The target is an endonuclease from Alphaproteobacteria, or possibly one domain of it.

Target sequence: MAREYFVYILASQRNGTLYVGVTSDLSRRVWEHREGSSSGFTRKYGVTRLVCYESFQDIGDAIRREKVLKRWRRVWKLELIEAENPQWLDLYETLNC

Starting nanobody, numbered sequentially along the chain: QVQLVESGGGLVQAGGSLRLSCAASGRTFNISSMGWFRQAPGKEREFVAAISLSFGRTYYADSVKGRFTISRDNAKNTVYLQMNSLKPEDTAVYYCAASDMPDPSDDTGDYDYWGQGTQVTVSS

All structures and binding outcomes here are computed predictions, not measurements.

What does D103I do to the starting design, the first baseline? The binder's Asp103, in CDR3, hydrogen-bonds to the target's Trp76 and lies against it.

Result: The variant is far inferior by the score, and no reliable binding pose is predicted. Isoleucine is nonpolar and branched near the backbone, so it may suit this spot poorly despite the aromatic neighbor.

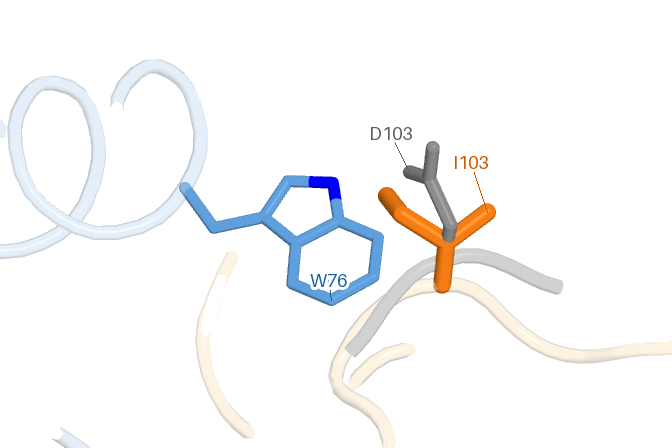
D103I beside the target's Trp76, with the old side chain gray, the new one orange and target residues blue. Dashes in these pictures mark polar contacts in a single prediction; the text goes by what most predictions agree on, which may be fewer bonds.

How does S32Y fare? Ser32, in the binder's CDR1, only grazes the target's Arg65 and Trp72.

Result: By the score it is greatly inferior to the baseline, with no dependable pose. There is probably too little room here for a tyrosine ring.

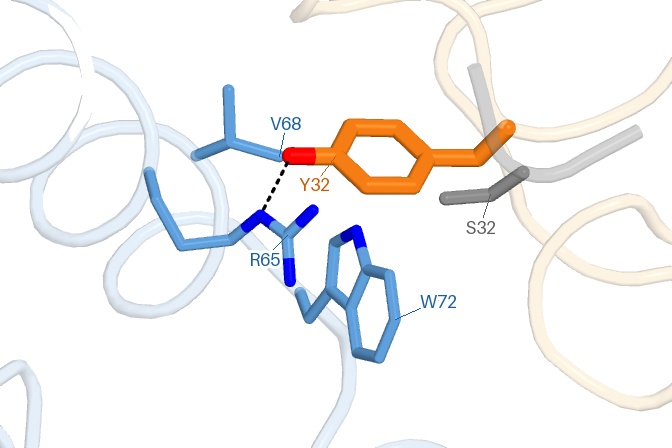
S32Y with the target's Arg65, Val68 and Trp72.

What follows from R57L? The binder's Arg57, in CDR2, forms a salt bridge with the target's Glu79.

Result: This variant is also far inferior, and its placement on the target is uncertain. Leucine cannot pair with a carboxylate, which suggests that the salt bridge helps anchor CDR2.

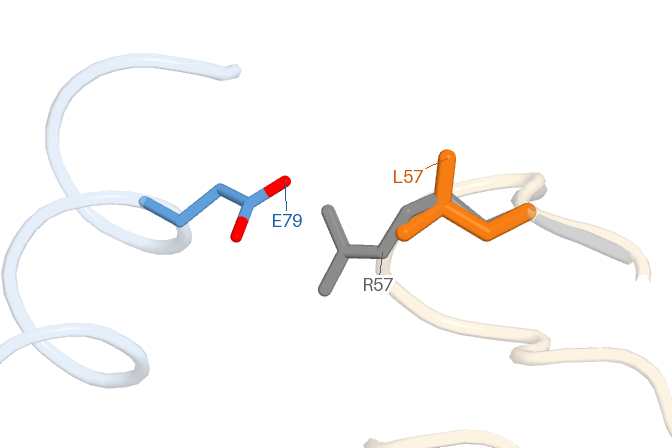
R57L laid onto the earlier design's pose, near the target's Glu79.

What happens with D100F? In the binder's CDR3, Asp100 rests on the target's Val68, forms a salt bridge with Arg71 and makes a backbone hydrogen bond to Trp72.

Result: The variant is superior by the score and becomes the baseline. Phe100 gives up the salt bridge but keeps the other two interactions. A broad nonpolar ring likely covers the target's Val68 better than a charged group does.

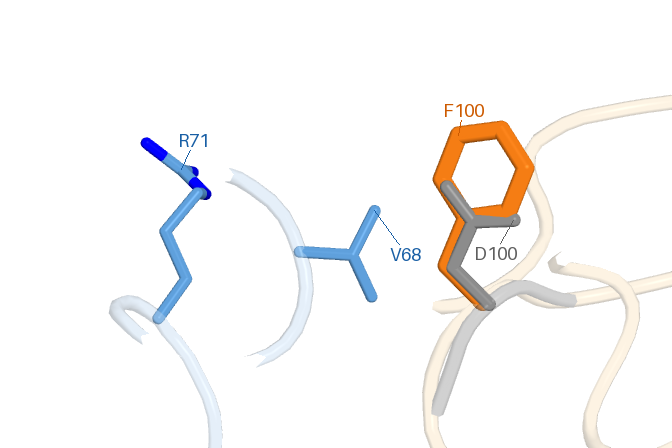
D100F with the target's Val68 and Arg71.

What does S32A do? The binder's Ser32 still lightly touches the target's Arg65 and Trp72.

Result: The variant is about level by the score and is not kept. Ala32 brushes only the target's Trp72. The hydroxyl seems dispensable, provided the side chain stays small.

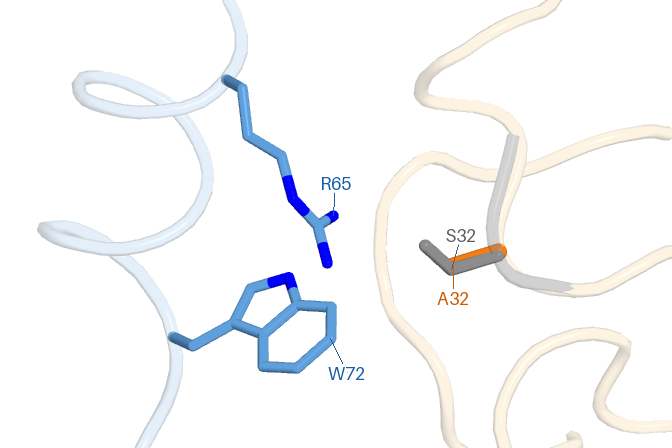
S32A near the target's Arg65 and Trp72.

How does R27N/D103E compare? In the baseline, the binder's Arg27, in CDR1, forms salt bridges with the target's Asp58 and Asp61 but also lies against the like-charged Arg64. The binder's Asp103 rests on the target's Trp76.

Result: The pair is inferior by the score. Asn27 makes only glancing contact with the target's Asp61 and Arg64, while Glu103 stays against Trp76. Weaker contact at position 27 may be responsible, but the two mutations cannot be separated.

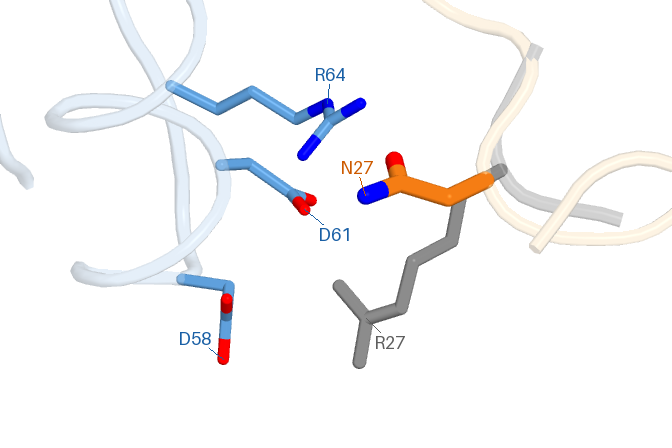
R27N with the target's Asp58, Asp61 and Arg64.

What about N30F/P102A? The binder's Asn30, in CDR1, sits against the target's Arg65 and Val68. Its Pro102, in CDR3, contacts the target's Trp72 and Trp76.

Result: The score rates this variant far inferior, and no trustworthy pose emerges. Phenylalanine adds bulk at one contact, while alanine removes a rigid ring at another. Either or both could be the cause.

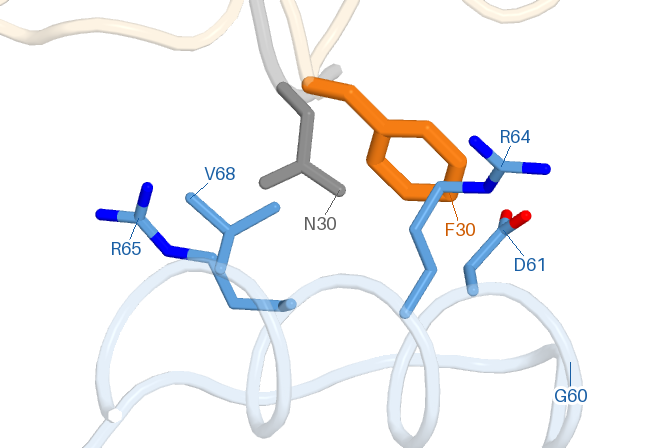
N30F with the target's Gly60, Asp61, Arg64, Arg65 and Val68.

What is the effect of F55K/M101W? The binder's Phe55, in CDR2, presses against the target's Trp72, Glu79 and Leu80. Its Met101, in CDR3, lies on the target's Trp76.

Result: This pair is inferior by a wide margin and has no reliable pose. Lysine brings charge to a largely nonpolar contact, and tryptophan may be too large to replace a flexible methionine. Their separate effects are unknown.

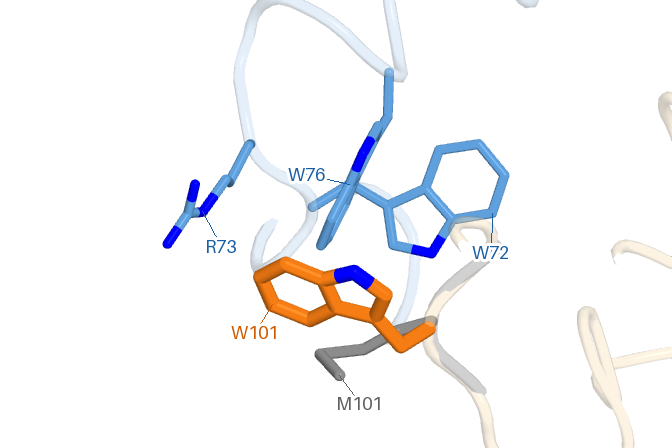
M101W laid onto the earlier design's pose, with the target's Trp72, Arg73 and Trp76.

What does P104A change? Pro104, in the binder's CDR3, has no consistent contact with the target.

Result: The variant is inferior by the score. Ala104 makes no lasting contact either, but the binder's Phe55 loses its packing against the target's Leu80. The proline may hold CDR3 in a shape that helps seat the neighboring loops.

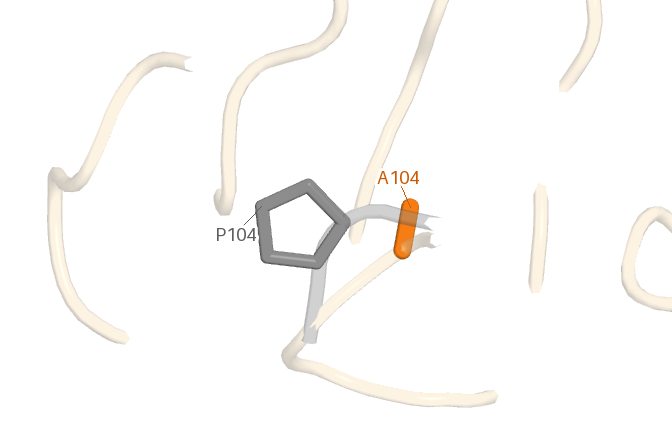
P104A, with no target residue close enough to be drawn.

How does R27E/S54T fare? The binder's Arg27 pairs with the target's Asp58 and Asp61 while lying close to the positive Arg64. Ser54, in the binder's CDR2, just reaches the target's Trp72.

Result: By the score the pair is superior, and both mutations enter the baseline. Glu27 lies against the target's Arg64 and forms a salt bridge with it, replacing the two earlier bridges. Thr54 lightly touches the target's Trp72 and Leu80. Relief of the like-charge repulsion is a plausible reason, although neither mutation is tested alone.

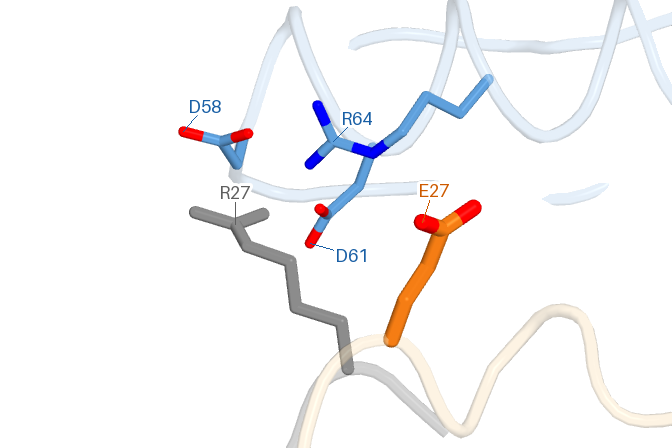
R27E with the target's Asp58, Asp61 and Arg64.

What happens with F55Q? In this baseline, the binder's Phe55 rests against the target's Trp76, Glu79 and Leu80.

Result: The variant is far inferior by the score, with no convincing pose. A flexible polar amide is probably a poor substitute for a flat ring against tryptophan and leucine.

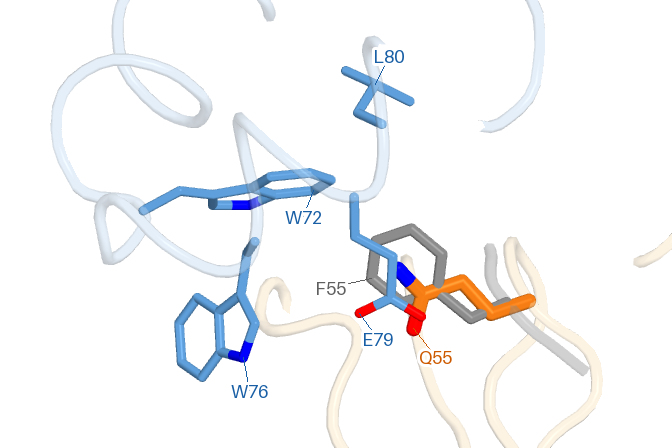
F55Q laid onto the earlier design's pose, with the target's Trp72, Trp76, Glu79 and Leu80.

What does N30F do on its own? The binder's Asn30 now hydrogen-bonds to the target's Arg65 and to the backbone of Arg64, and it packs against Arg65 and Val68.

Result: It is greatly inferior to the baseline. Phe30 contacts the target's Asp61, Arg64 and Arg65 but makes neither hydrogen bond. The binder's Glu27 also loses its packing on the target's Arg64, and the binder's Phe29 comes away from both arginines. The ring appears to disturb the fit of CDR1, and it could have been enough to sink the earlier N30F/P102A pair.

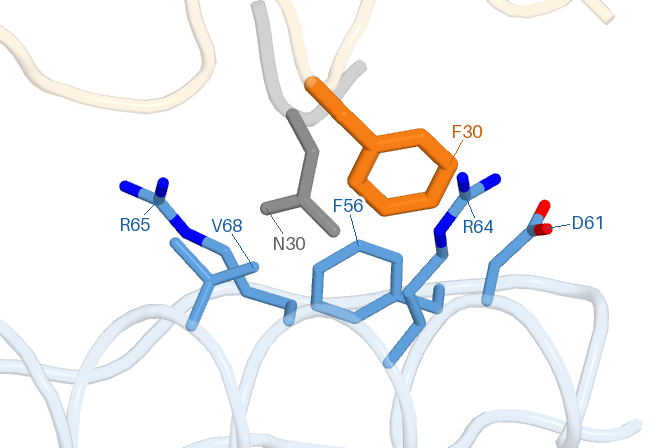
N30F with the target's Phe56, Asp61, Arg64, Arg65 and Val68.

How does S32A fare now that the baseline includes R27E/S54T? The binder's Ser32 again makes only faint contact with the target's Arg65 and Trp72.

Result: This time the variant is superior by the score, and it becomes the baseline. Ala32 just brushes the target's Trp72, and the salt bridge between the binder's Glu27 and the target's Arg64 disappears. These contacts do not explain the gain. Since the same mutation made little difference earlier, its value may depend on the surrounding sequence.

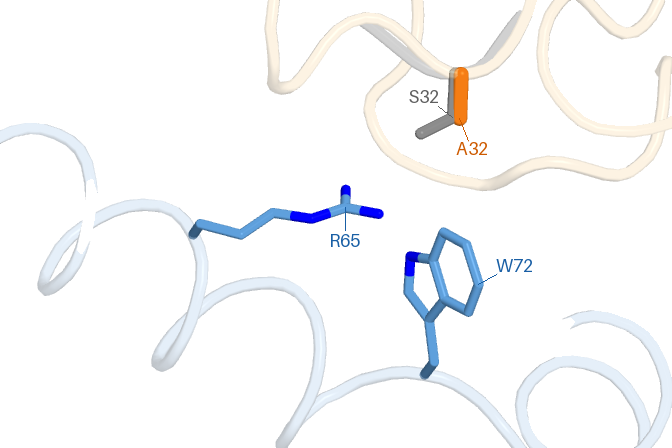
S32A in the R27E/S54T background, near the target's Arg65 and Trp72.

What follows from P102N? The binder's Pro102 lies against both Trp72 and Trp76 of the target.

Result: The score marks the variant as far inferior, and its pose is uncertain. Proline offers a nonpolar ring that fits well against aromatic faces, and it also restrains the backbone. Asparagine does neither, which likely accounts for the loss.

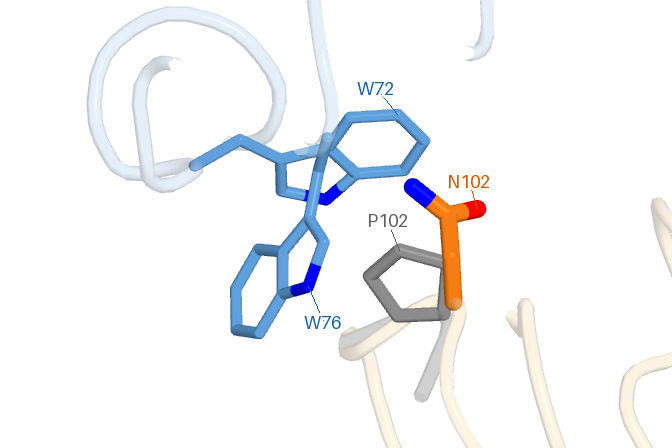
P102N laid onto the earlier design's pose, with the target's Trp72 and Trp76.

What is the effect of F55S? The binder's Phe55 here contacts the target's Glu79 and Leu80.

Result: The variant is inferior by a large margin and yields no dependable pose. Serine presumably leaves the target's Leu80 uncovered. Together with the glutamine result, this points to a need for nonpolar bulk at position 55.

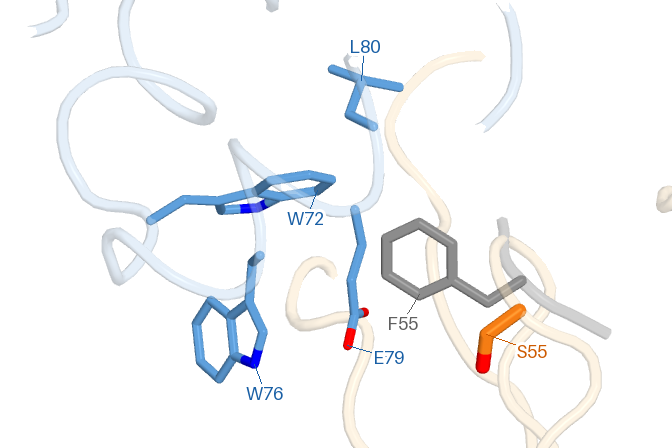
F55S with the target's Trp72, Trp76, Glu79 and Leu80.

How does D103N compare? The binder's Asp103 rests on the target's Trp76, without the hydrogen bond it had in the starting design.

Result: The two designs are roughly equal by the score, so the baseline stands. Asn103 keeps the contact with the target's Trp76. Given the outcome with isoleucine, shape and polarity seem to matter more here than negative charge.

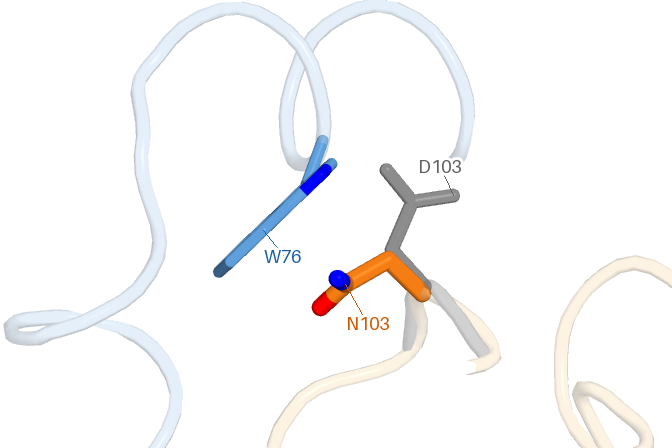
D103N beside the target's Trp76.

What does F100V do? The binder's Phe100 covers the target's Val68 and makes a backbone hydrogen bond to Trp72.

Result: By the score the variant is inferior. Val100 retains both interactions, while the binder's Glu27 regains its salt bridge with the target's Arg64 but loses its packing there. Valine probably covers less surface than phenylalanine, so being nonpolar may not be enough.

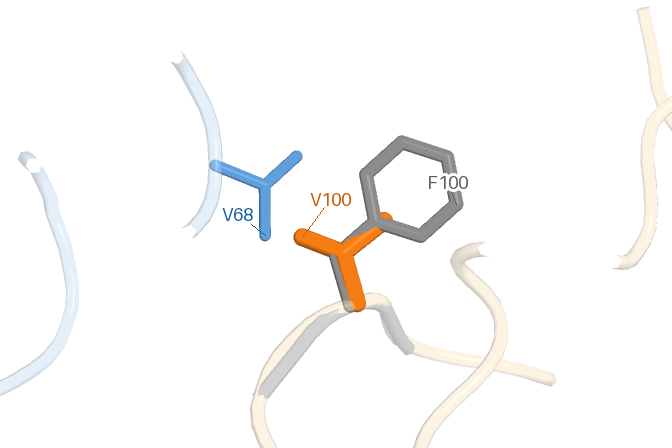
F100V beside the target's Val68.

The best design overall carries R27E/S32A/S54T/D100F. It is far superior to the starting nanobody by the score, and its interface is predicted with confidence.

Final sequence: QVQLVESGGGLVQAGGSLRLSCAASGETFNIASMGWFRQAPGKEREFVAAISLTFGRTYYADSVKGRFTISRDNAKNTVYLQMNSLKPEDTAVYYCAASFMPDPSDDTGDYDYWGQGTQVTVSS

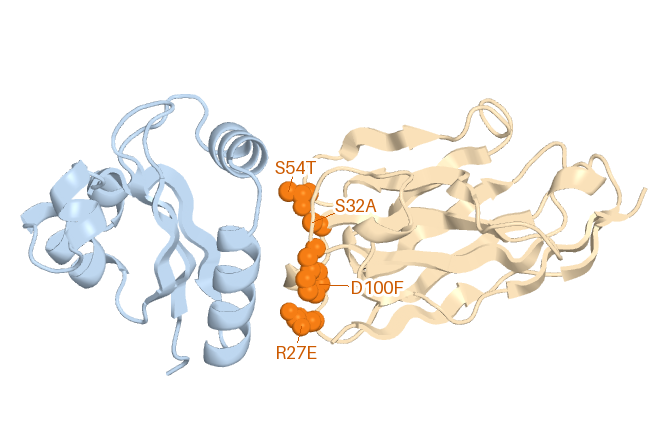
The whole final complex, with the target pale blue, the binder pale orange and the side chains that differ from the start as orange spheres.

So what does this target want from a binder? Along the target's helical stretch from Asp61 to Val68, the predictions favor a closely fitted CDR1. The binder's Phe29, which is never varied, lies against the target's Phe56, Asp61, Arg64 and Arg65. Binder position 30 suits a compact hydrogen-bonding residue such as asparagine, and position 32 a small one such as alanine. Glu27 beside the target's Arg64 is favored together with Thr54, although its salt bridge does not appear essential.

In CDR2, the predictions favor a large nonpolar ring at position 55 against the target's Leu80, and arginine at 57 to pair with the target's Glu79. In CDR3, they favor phenylalanine at 100 over the target's Val68, and proline at 102 against its Trp72 and Trp76. The binder's Met101 and an aspartate or asparagine at 103 complete the contact with that Trp76, while Pro104 seems to support the loop without a steady contact of its own.

For predicted binding, the binder should avoid bulky rings at 30 and 32, polar side chains at 55, leucine at 57, a smaller side chain at 100, isoleucine at 103 and the loss of either proline at 102 or 104.